Engineer: The target is a bacterial L-2-amino-thiazoline-4-carboxylic acid hydrolase.

Target sequence: MSEQGEKVKLRYCESGPLHLDFHRTTNGTIAYIREKYGVEFLREIIRRTAHDVYRAIHEDLKRGDPEHLVAHWQHFMEREEADFTISRDGEEITMVVRRCPAYAWVLKRGIVPDEAFCEQTIALNNAFAEGTPFEITTKVTGEGMCVQTIRRRRDDTK

Starting nanobody, numbered sequentially along the chain: EVQLVESGGGLVQPGGSLRLSCAASGYTVSTYPHGWYRQAPGKGREFVAAIFRGGSTYYADSVKGRFTISRDNSKNTVYLQMNSLRAEDTAVYYCAAMGLRRDKDSYWGQGTQVTVSS

Predicted complex (target, then binder):
């Protein structure tokens, strides 16, 4: 990672379909890192991605503003024609993903999602929460399905 | 040698049922995920259903609630039960042993024709 922000911003602003090989490459990279170096190393790489590549999102979260992350979720899921809903209940923001587009994409090509495939979301969201007033969690509810939640920490929840 | 042989296709009326079989040889079906795919004339290959090593399943939206993928390890065979068939289900159906080839690619069967017509 060299220059943050500007490179990440360009990816956030893109419209149209994702490149055909993106999800295949992502799955293959996850599998390689997990097999060669273990899942803990994979999570560290993803943690660095959250803080460096997606720095603009992480900085907004550190300021107490989750809206850049929510916009990123909305944009990605719409671009990928996912089956999802984002809802709000007070300060809690929830995304229900009923058909994960990355998961569906690799299966359409006869490619097996790696056992750590969802770490690209789970570890990323965990890392986004670091150093922020938020808890950001991912619960895998089935094959290609999850619930992601942004919740503000309370002072007395430690 | 790895082989996958599909059977059970045929002609059926709308609303009818068929069960497809995918008999595997040269490996043990429980060690790999398996999928059913279909290809209609003039269209690309479409994902239908998958069963993973642990037995969890995943279905395309177009077949959820109508199709069931299953596995019988004692017969080394994967099945696709197709109920409430519609004209748009007409296709050649392929079984795939997913991730068995190098680079996580699949081995594919020869396919079995399913035709749904009134």
């Amino acid at each position: 990672m060299s220059e943050q922000g500007e490179k990440v911003k360009l990816r956030y602003c893109e419209s149209g379909p994702l490149h055909l090989d993106f999800h295949r490459t992502t799955n293959g990279t996850i599998a390689y890192i997990r097999e060669k170096y273990g899942v803990e190393f994979l999570r560290e790489i993803i943690r660095r991605t959250a803080h460096d590549v997606y720095r603009a999102i992480h900085e907004d979260l550190k300021r107490g503003d989750p809206e850049h992350l929510v916009a990123h979720w909305q944009h990605f899921m719409e671009r990928e024609e996912a089956d999802f809903t984002i809802s709000r209940d007070g300060e809690e923001i929830t995304m229900v993903v009923r058909r994960c587009p990355a998961y569906a994409w690799v299966l359409k090509r006869g490619i097996v999602p790696d056992e750590a495939f969802c770490e690209q979301t789970i570890a990323l969201n965990n890392a986004f929460a670091e150093g922020t007033p938020f808890e950001i969690t991912t619960k895998v509810t089935g094959e290609g399905m999850c619930v992601q939640t942004i919740r503000r920490r309370r002072d007395d929840t430690k | 040698e790895v082989q996958l042989v599909e059977s059970g296709g045929g002609l059926v009326q709308p609303g009818g049922s068929l069960r497809l079989s995918c008999a595997a040889s040269g490996y043990t079906v429980s060690t790999y995920p398996h999928g059913w795919y279909r290809q209609a004339p003039g269209k690309g290959r479409e994902f239908v259903a998958a069963i993973f090593r642990g037995g969890s399943t995943y279905y395309a939206d177009s077949v959820k609630g109508r199709f069931t993928i299953s596995r019988d390890n004692s017969k080394n065979t994967v099945y696709l039960q197709m109920n409430s068939l519609r004209a748009e289900d007409t296709a050649v159906y392929y079984c795939a042993a997913m991730g068995l080839r190098r680079d996580k690619d699949s081995y594919w069967g020869q396919g079995t024709q399913v035709t749904v017509s009134s």

Analyst: All structures and binding effects here are computed, not measured.

Engineer: What does F52L+Y58K do to the nanobody?

Analyst: It brings a large predicted loss. Both original CDR2 rings rest against the target's Leu107 and Glu143, and Phe52 also reaches its Tyr103. The variant has no reliable pose. Losing aromatic surface may be why, though the two replacements can't be separated.

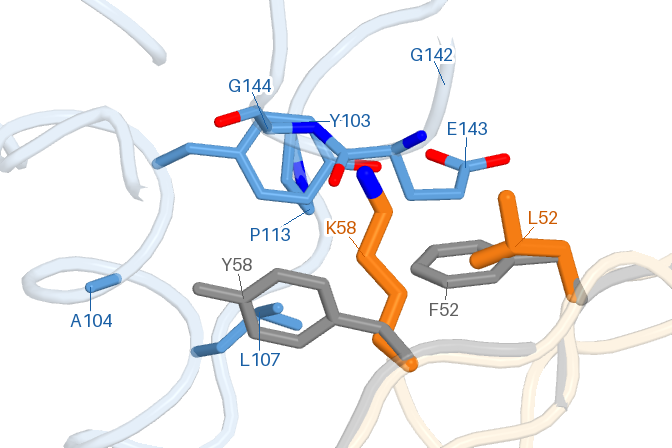
F52L+Y58K laid onto the earlier pose near target Tyr103, Leu107 and Glu143, with old side chains gray, new ones orange and target residues blue. Here and below, any dashes link polar atoms that lie close in one sampled model; the text follows the consensus of the predictions, so the two can differ.

Engineer: And M98I, in CDR3?

Analyst: The calculation strongly disfavors it. Met98 lies against target Leu107 and Gly110, whereas isoleucine leaves the binding mode uncertain. Branching near the backbone may fit poorly where a flexible chain sits.

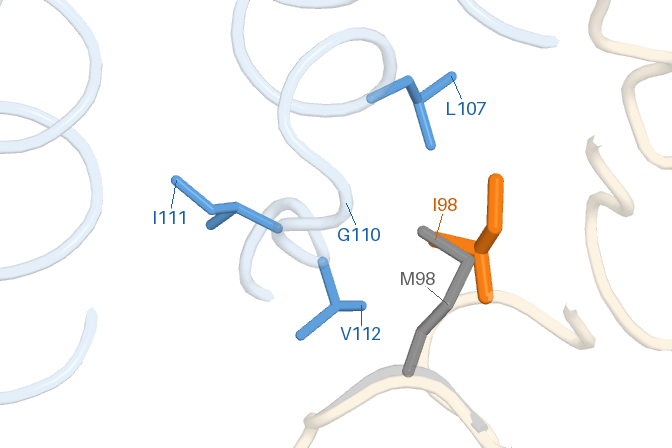
M98I beside target Leu107, Gly110, Ile111 and Val112.

Engineer: What about Y58L alone?

Analyst: It is predicted to be very harmful, with no dependable pose. Leucine is hydrophobic, but probably can't reproduce the flat face that Tyr58 offers to target Leu107 and Glu143.

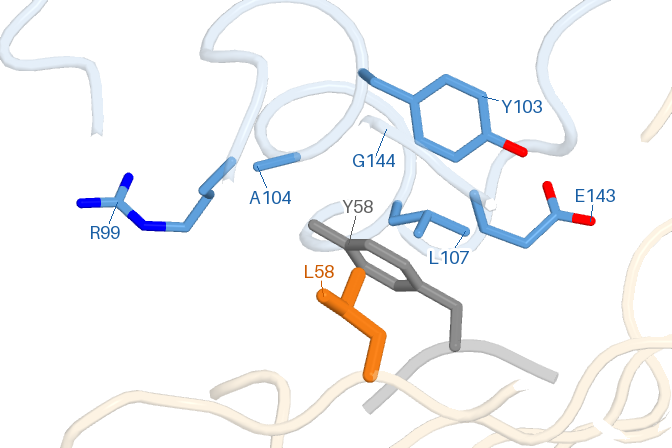
Y58L near target Tyr103, Leu107 and Glu143.

Engineer: How does F52K+Y58F fare?

Analyst: The modelled interface deteriorates sharply, and the nanobody can't be placed with confidence. Position 58 keeps a ring, but a charged chain at 52 may suit target Leu107 poorly, even with Glu143 nearby. The starting design remains the incumbent.

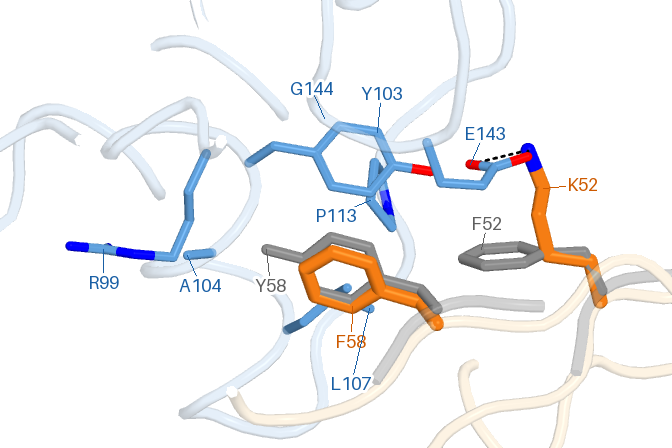
F52K+Y58F near target Tyr103, Leu107 and Glu143.

Engineer: What happens with P33T, in CDR1?

Analyst: A predicted gain makes it the incumbent. Threonine touches target Val112 as proline did, but the pose shifts. The binder's Phe52 and Leu100 now also meet Val112, and its Gly99 forms a backbone-to-backbone hydrogen bond there. This seems to outweigh a lost salt bridge between binder Lys104 and target Glu35.

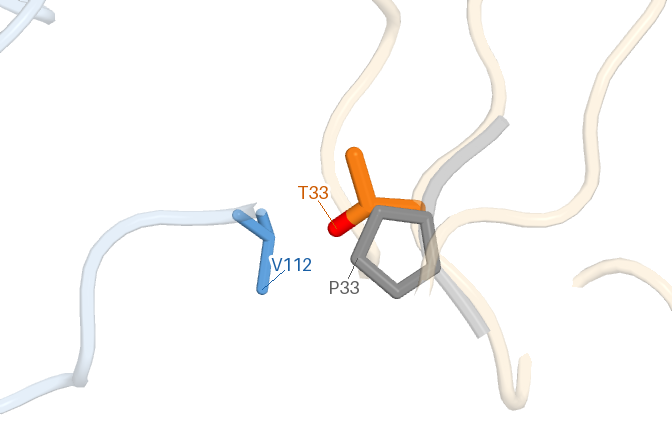
P33T beside target Val112.

Engineer: With Thr33 in place, what of R53K+Y58F?

Analyst: The pair is disfavored by the calculation. In CDR2, Arg53 grazes target Glu115, while lysine makes no lasting contact. Phe58 keeps target Leu107 and Glu143 and adds Arg99, Tyr103 and Ala104, so the contacts don't readily explain the loss.

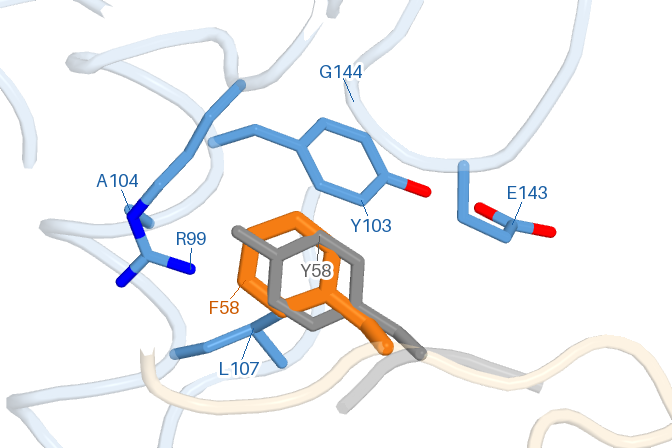
Y58F among target Arg99, Tyr103, Ala104, Leu107 and Glu143.

Engineer: And Y58H+S106N?

Analyst: That gives a predicted loss. His58 retains tyrosine's partners and hydrogen-bonds to the backbone of target Glu143. In CDR3, Asn106 bonds to the backbone of target Gly110, which serine only brushes in the incumbent. Added hydrogen bonds don't guarantee a better design, perhaps because burying polar groups has a cost.

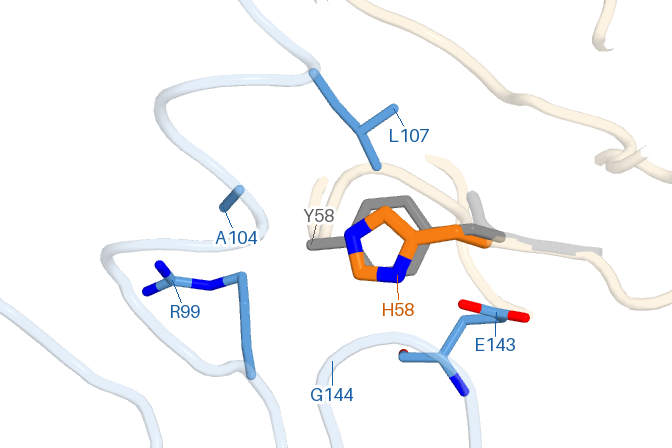
Y58H near target Ala104, Leu107 and Glu143.

Engineer: Next is D105E+S106P, both in CDR3.

Analyst: The modelled interface improves, and both replacements are carried forward. Neither acid at 105 holds a steady contact, while Pro106 settles against target Gly110. The pose moves, and binder Gly99 and Leu100 lose their contacts with target Val112. Proline may stiffen the loop usefully, but its share isn't isolated.

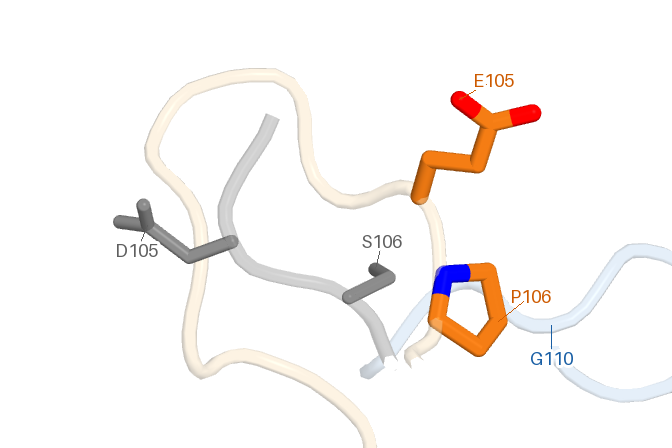
D105E+S106P near target Gly110.

Engineer: What does F52Y do to this incumbent?

Analyst: It causes a large predicted loss. Phe52 sits against target Leu107 and Glu143, and adding just a hydroxyl leaves no trustworthy pose. The site may lack room or a partner for that polar tip.

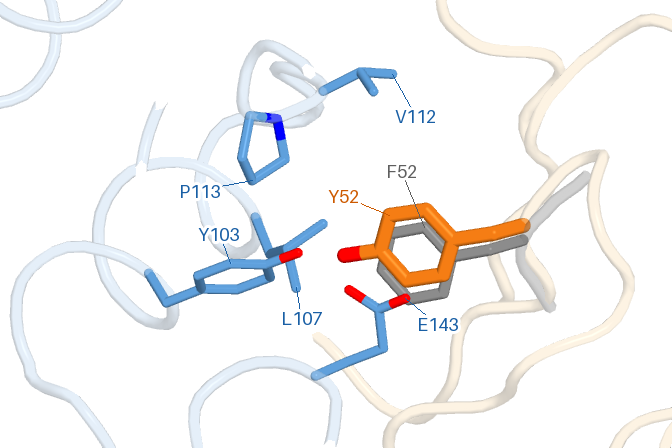
F52Y near target Leu107, Val112 and Glu143.

Engineer: How about F52L+P106L?

Analyst: The calculation strongly disfavors them, and the binding mode is unresolved. The ring against target Leu107 and Glu143 goes, as does the proline against Gly110. Either could be responsible.

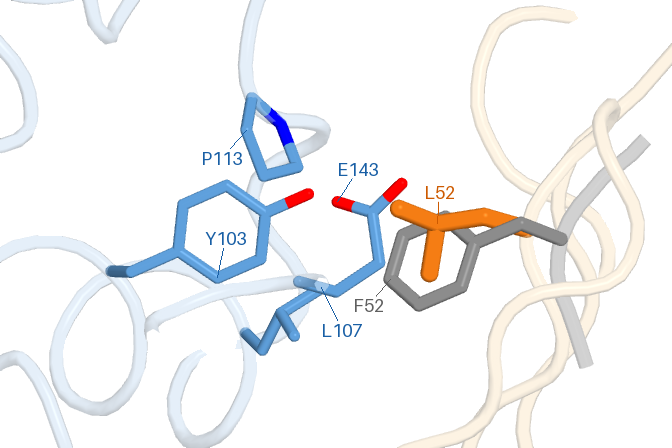
F52L near target Tyr103, Leu107 and Glu143.

Engineer: And R53K+P106G?

Analyst: This round is predicted to be harmful. Lys53 again gives up the faint contact with target Glu115, and Gly106 hardly reaches target Gly110, although binder Arg102 now meets target Ala31. Glycine may loosen the loop, but R53K appears in two losing pairs and could contribute.

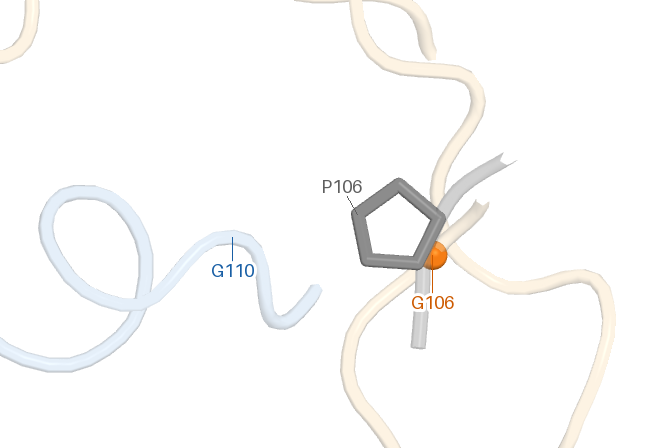
P106G beside target Gly110.

Engineer: What comes of R102V+D103N, in CDR3?

Analyst: The calculation favors the pair, which joins the incumbent. Neither old residue has a stable target contact. Val102 now rests on target Ala31, while Asn103 lies against target Arg24 and hydrogen-bonds to its backbone and to Asn27. A compact hydrophobic group and a neutral amide seem to suit this helix, though neither earns the credit alone.

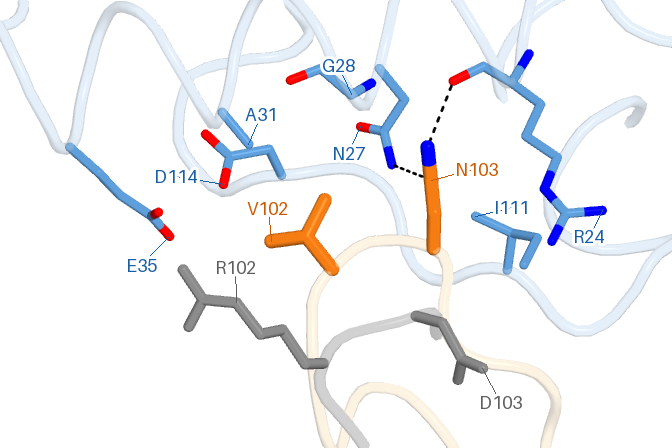
R102V+D103N near target Arg24, Asn27 and Ala31, with the old binder laid onto the new pose.

Engineer: From there, T33I+S56R?

Analyst: The modelled interface deteriorates badly. Ile33 still touches target Val112, and binder Val102 gains contact with target Asn27. In CDR2, Arg56 lies against target Glu143 but loses serine's hydrogen bond and forms no salt bridge. That lost bond may matter, as may the extra bulk at either position.

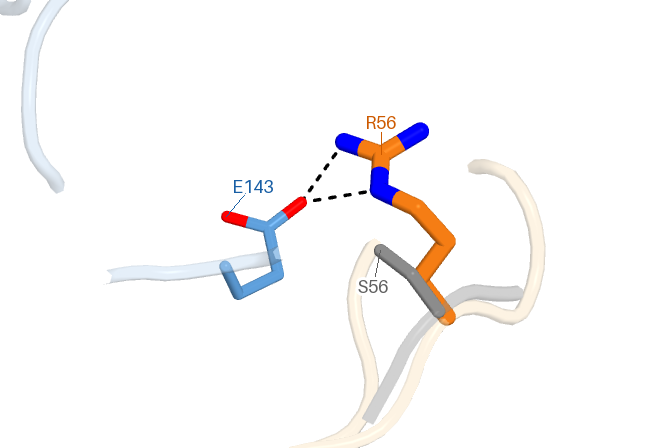
S56R beside target Glu143.

Engineer: What about V102I+P106Y?

Analyst: They are predicted to be very harmful, leaving no credible pose. Both enlarge residues that fit against small target partners, Val102 on Ala31 and Pro106 on Gly110, so crowding is a possible cause.

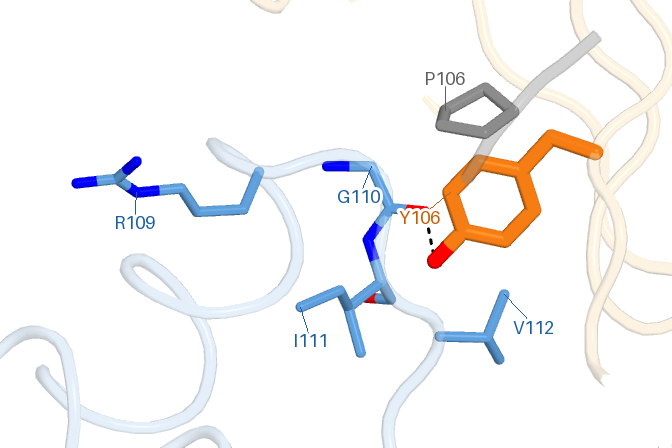
P106Y near target Arg109, Gly110 and Val112.

Engineer: And M98V?

Analyst: It yields a large predicted loss. Met98 now spans target Gly110 and Val112, and with valine the placement becomes uncertain. As with isoleucine, a shorter, branched chain probably lacks the reach and flexibility.

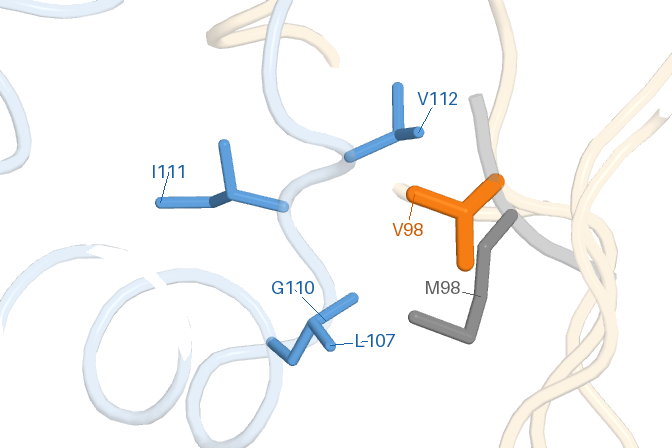
M98V near target Leu107, Gly110 and Val112.

Engineer: How does F52Y+P106Y turn out?

Analyst: The pair is heavily disfavored by the calculation, with no convincing pose. It alters Phe52, now against target Leu107, Val112 and Glu143, and Pro106, against Gly110. F52Y alone was already very damaging in the predictions, so the second tyrosine's effect is unclear.

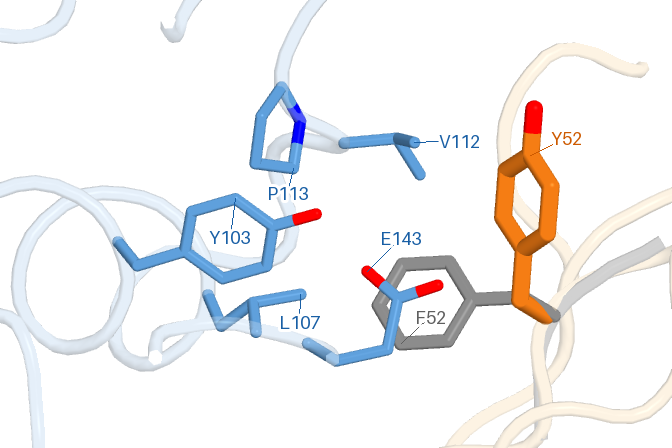
F52Y laid onto the earlier pose near target Leu107, Val112 and Glu143.

Engineer: Which design is best overall?

Analyst: The one carrying P33T+R102V+D103N+D105E+S106P. It is predicted to be far better than the start, though its modelled interface is only moderately confident.

Final sequence: EVQLVESGGGLVQPGGSLRLSCAASGYTVSTYTHGWYRQAPGKGREFVAAIFRGGSTYYADSVKGRFTISRDNSKNTVYLQMNSLRAEDTAVYYCAAMGLRVNKEPYWGQGTQVTVSS

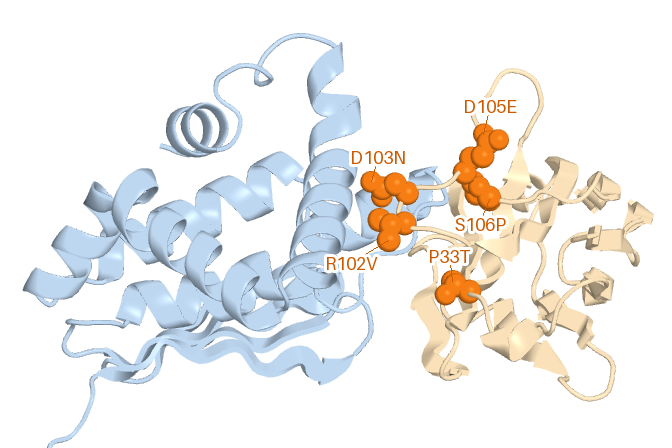
The final complex, with the target pale blue, the binder pale orange and side chains that differ from the start as orange spheres.

Engineer: So what does this target want from a binder?

Analyst: The predictions favor aromatic cover for target Leu107, from binder Phe47, Phe52 and Tyr58, with little Ser56 hydrogen-bonding to target Glu143. In the framework, never varied here, Tyr37 bonds to the backbone of target Leu107 and Gly110, and Asp61 pairs with target Arg99, albeit near the like-charged Asp83.

Around target Gly110 and Val112, they favor threonine at binder position 33, flexible methionine at 98 and compact proline at 106. Against the helix bearing target Arg24, Asn27 and Ala31, they favor valine at 102 together with asparagine at 103.

They argue against tyrosine at 52, leucine at 58 and branched residues at 98, each disfavored alone. With less certainty, since these come only in pairs, they also disfavor non-aromatic residues at 52, lysine at 53, arginine at 56, and glycine or bulky residues at 106.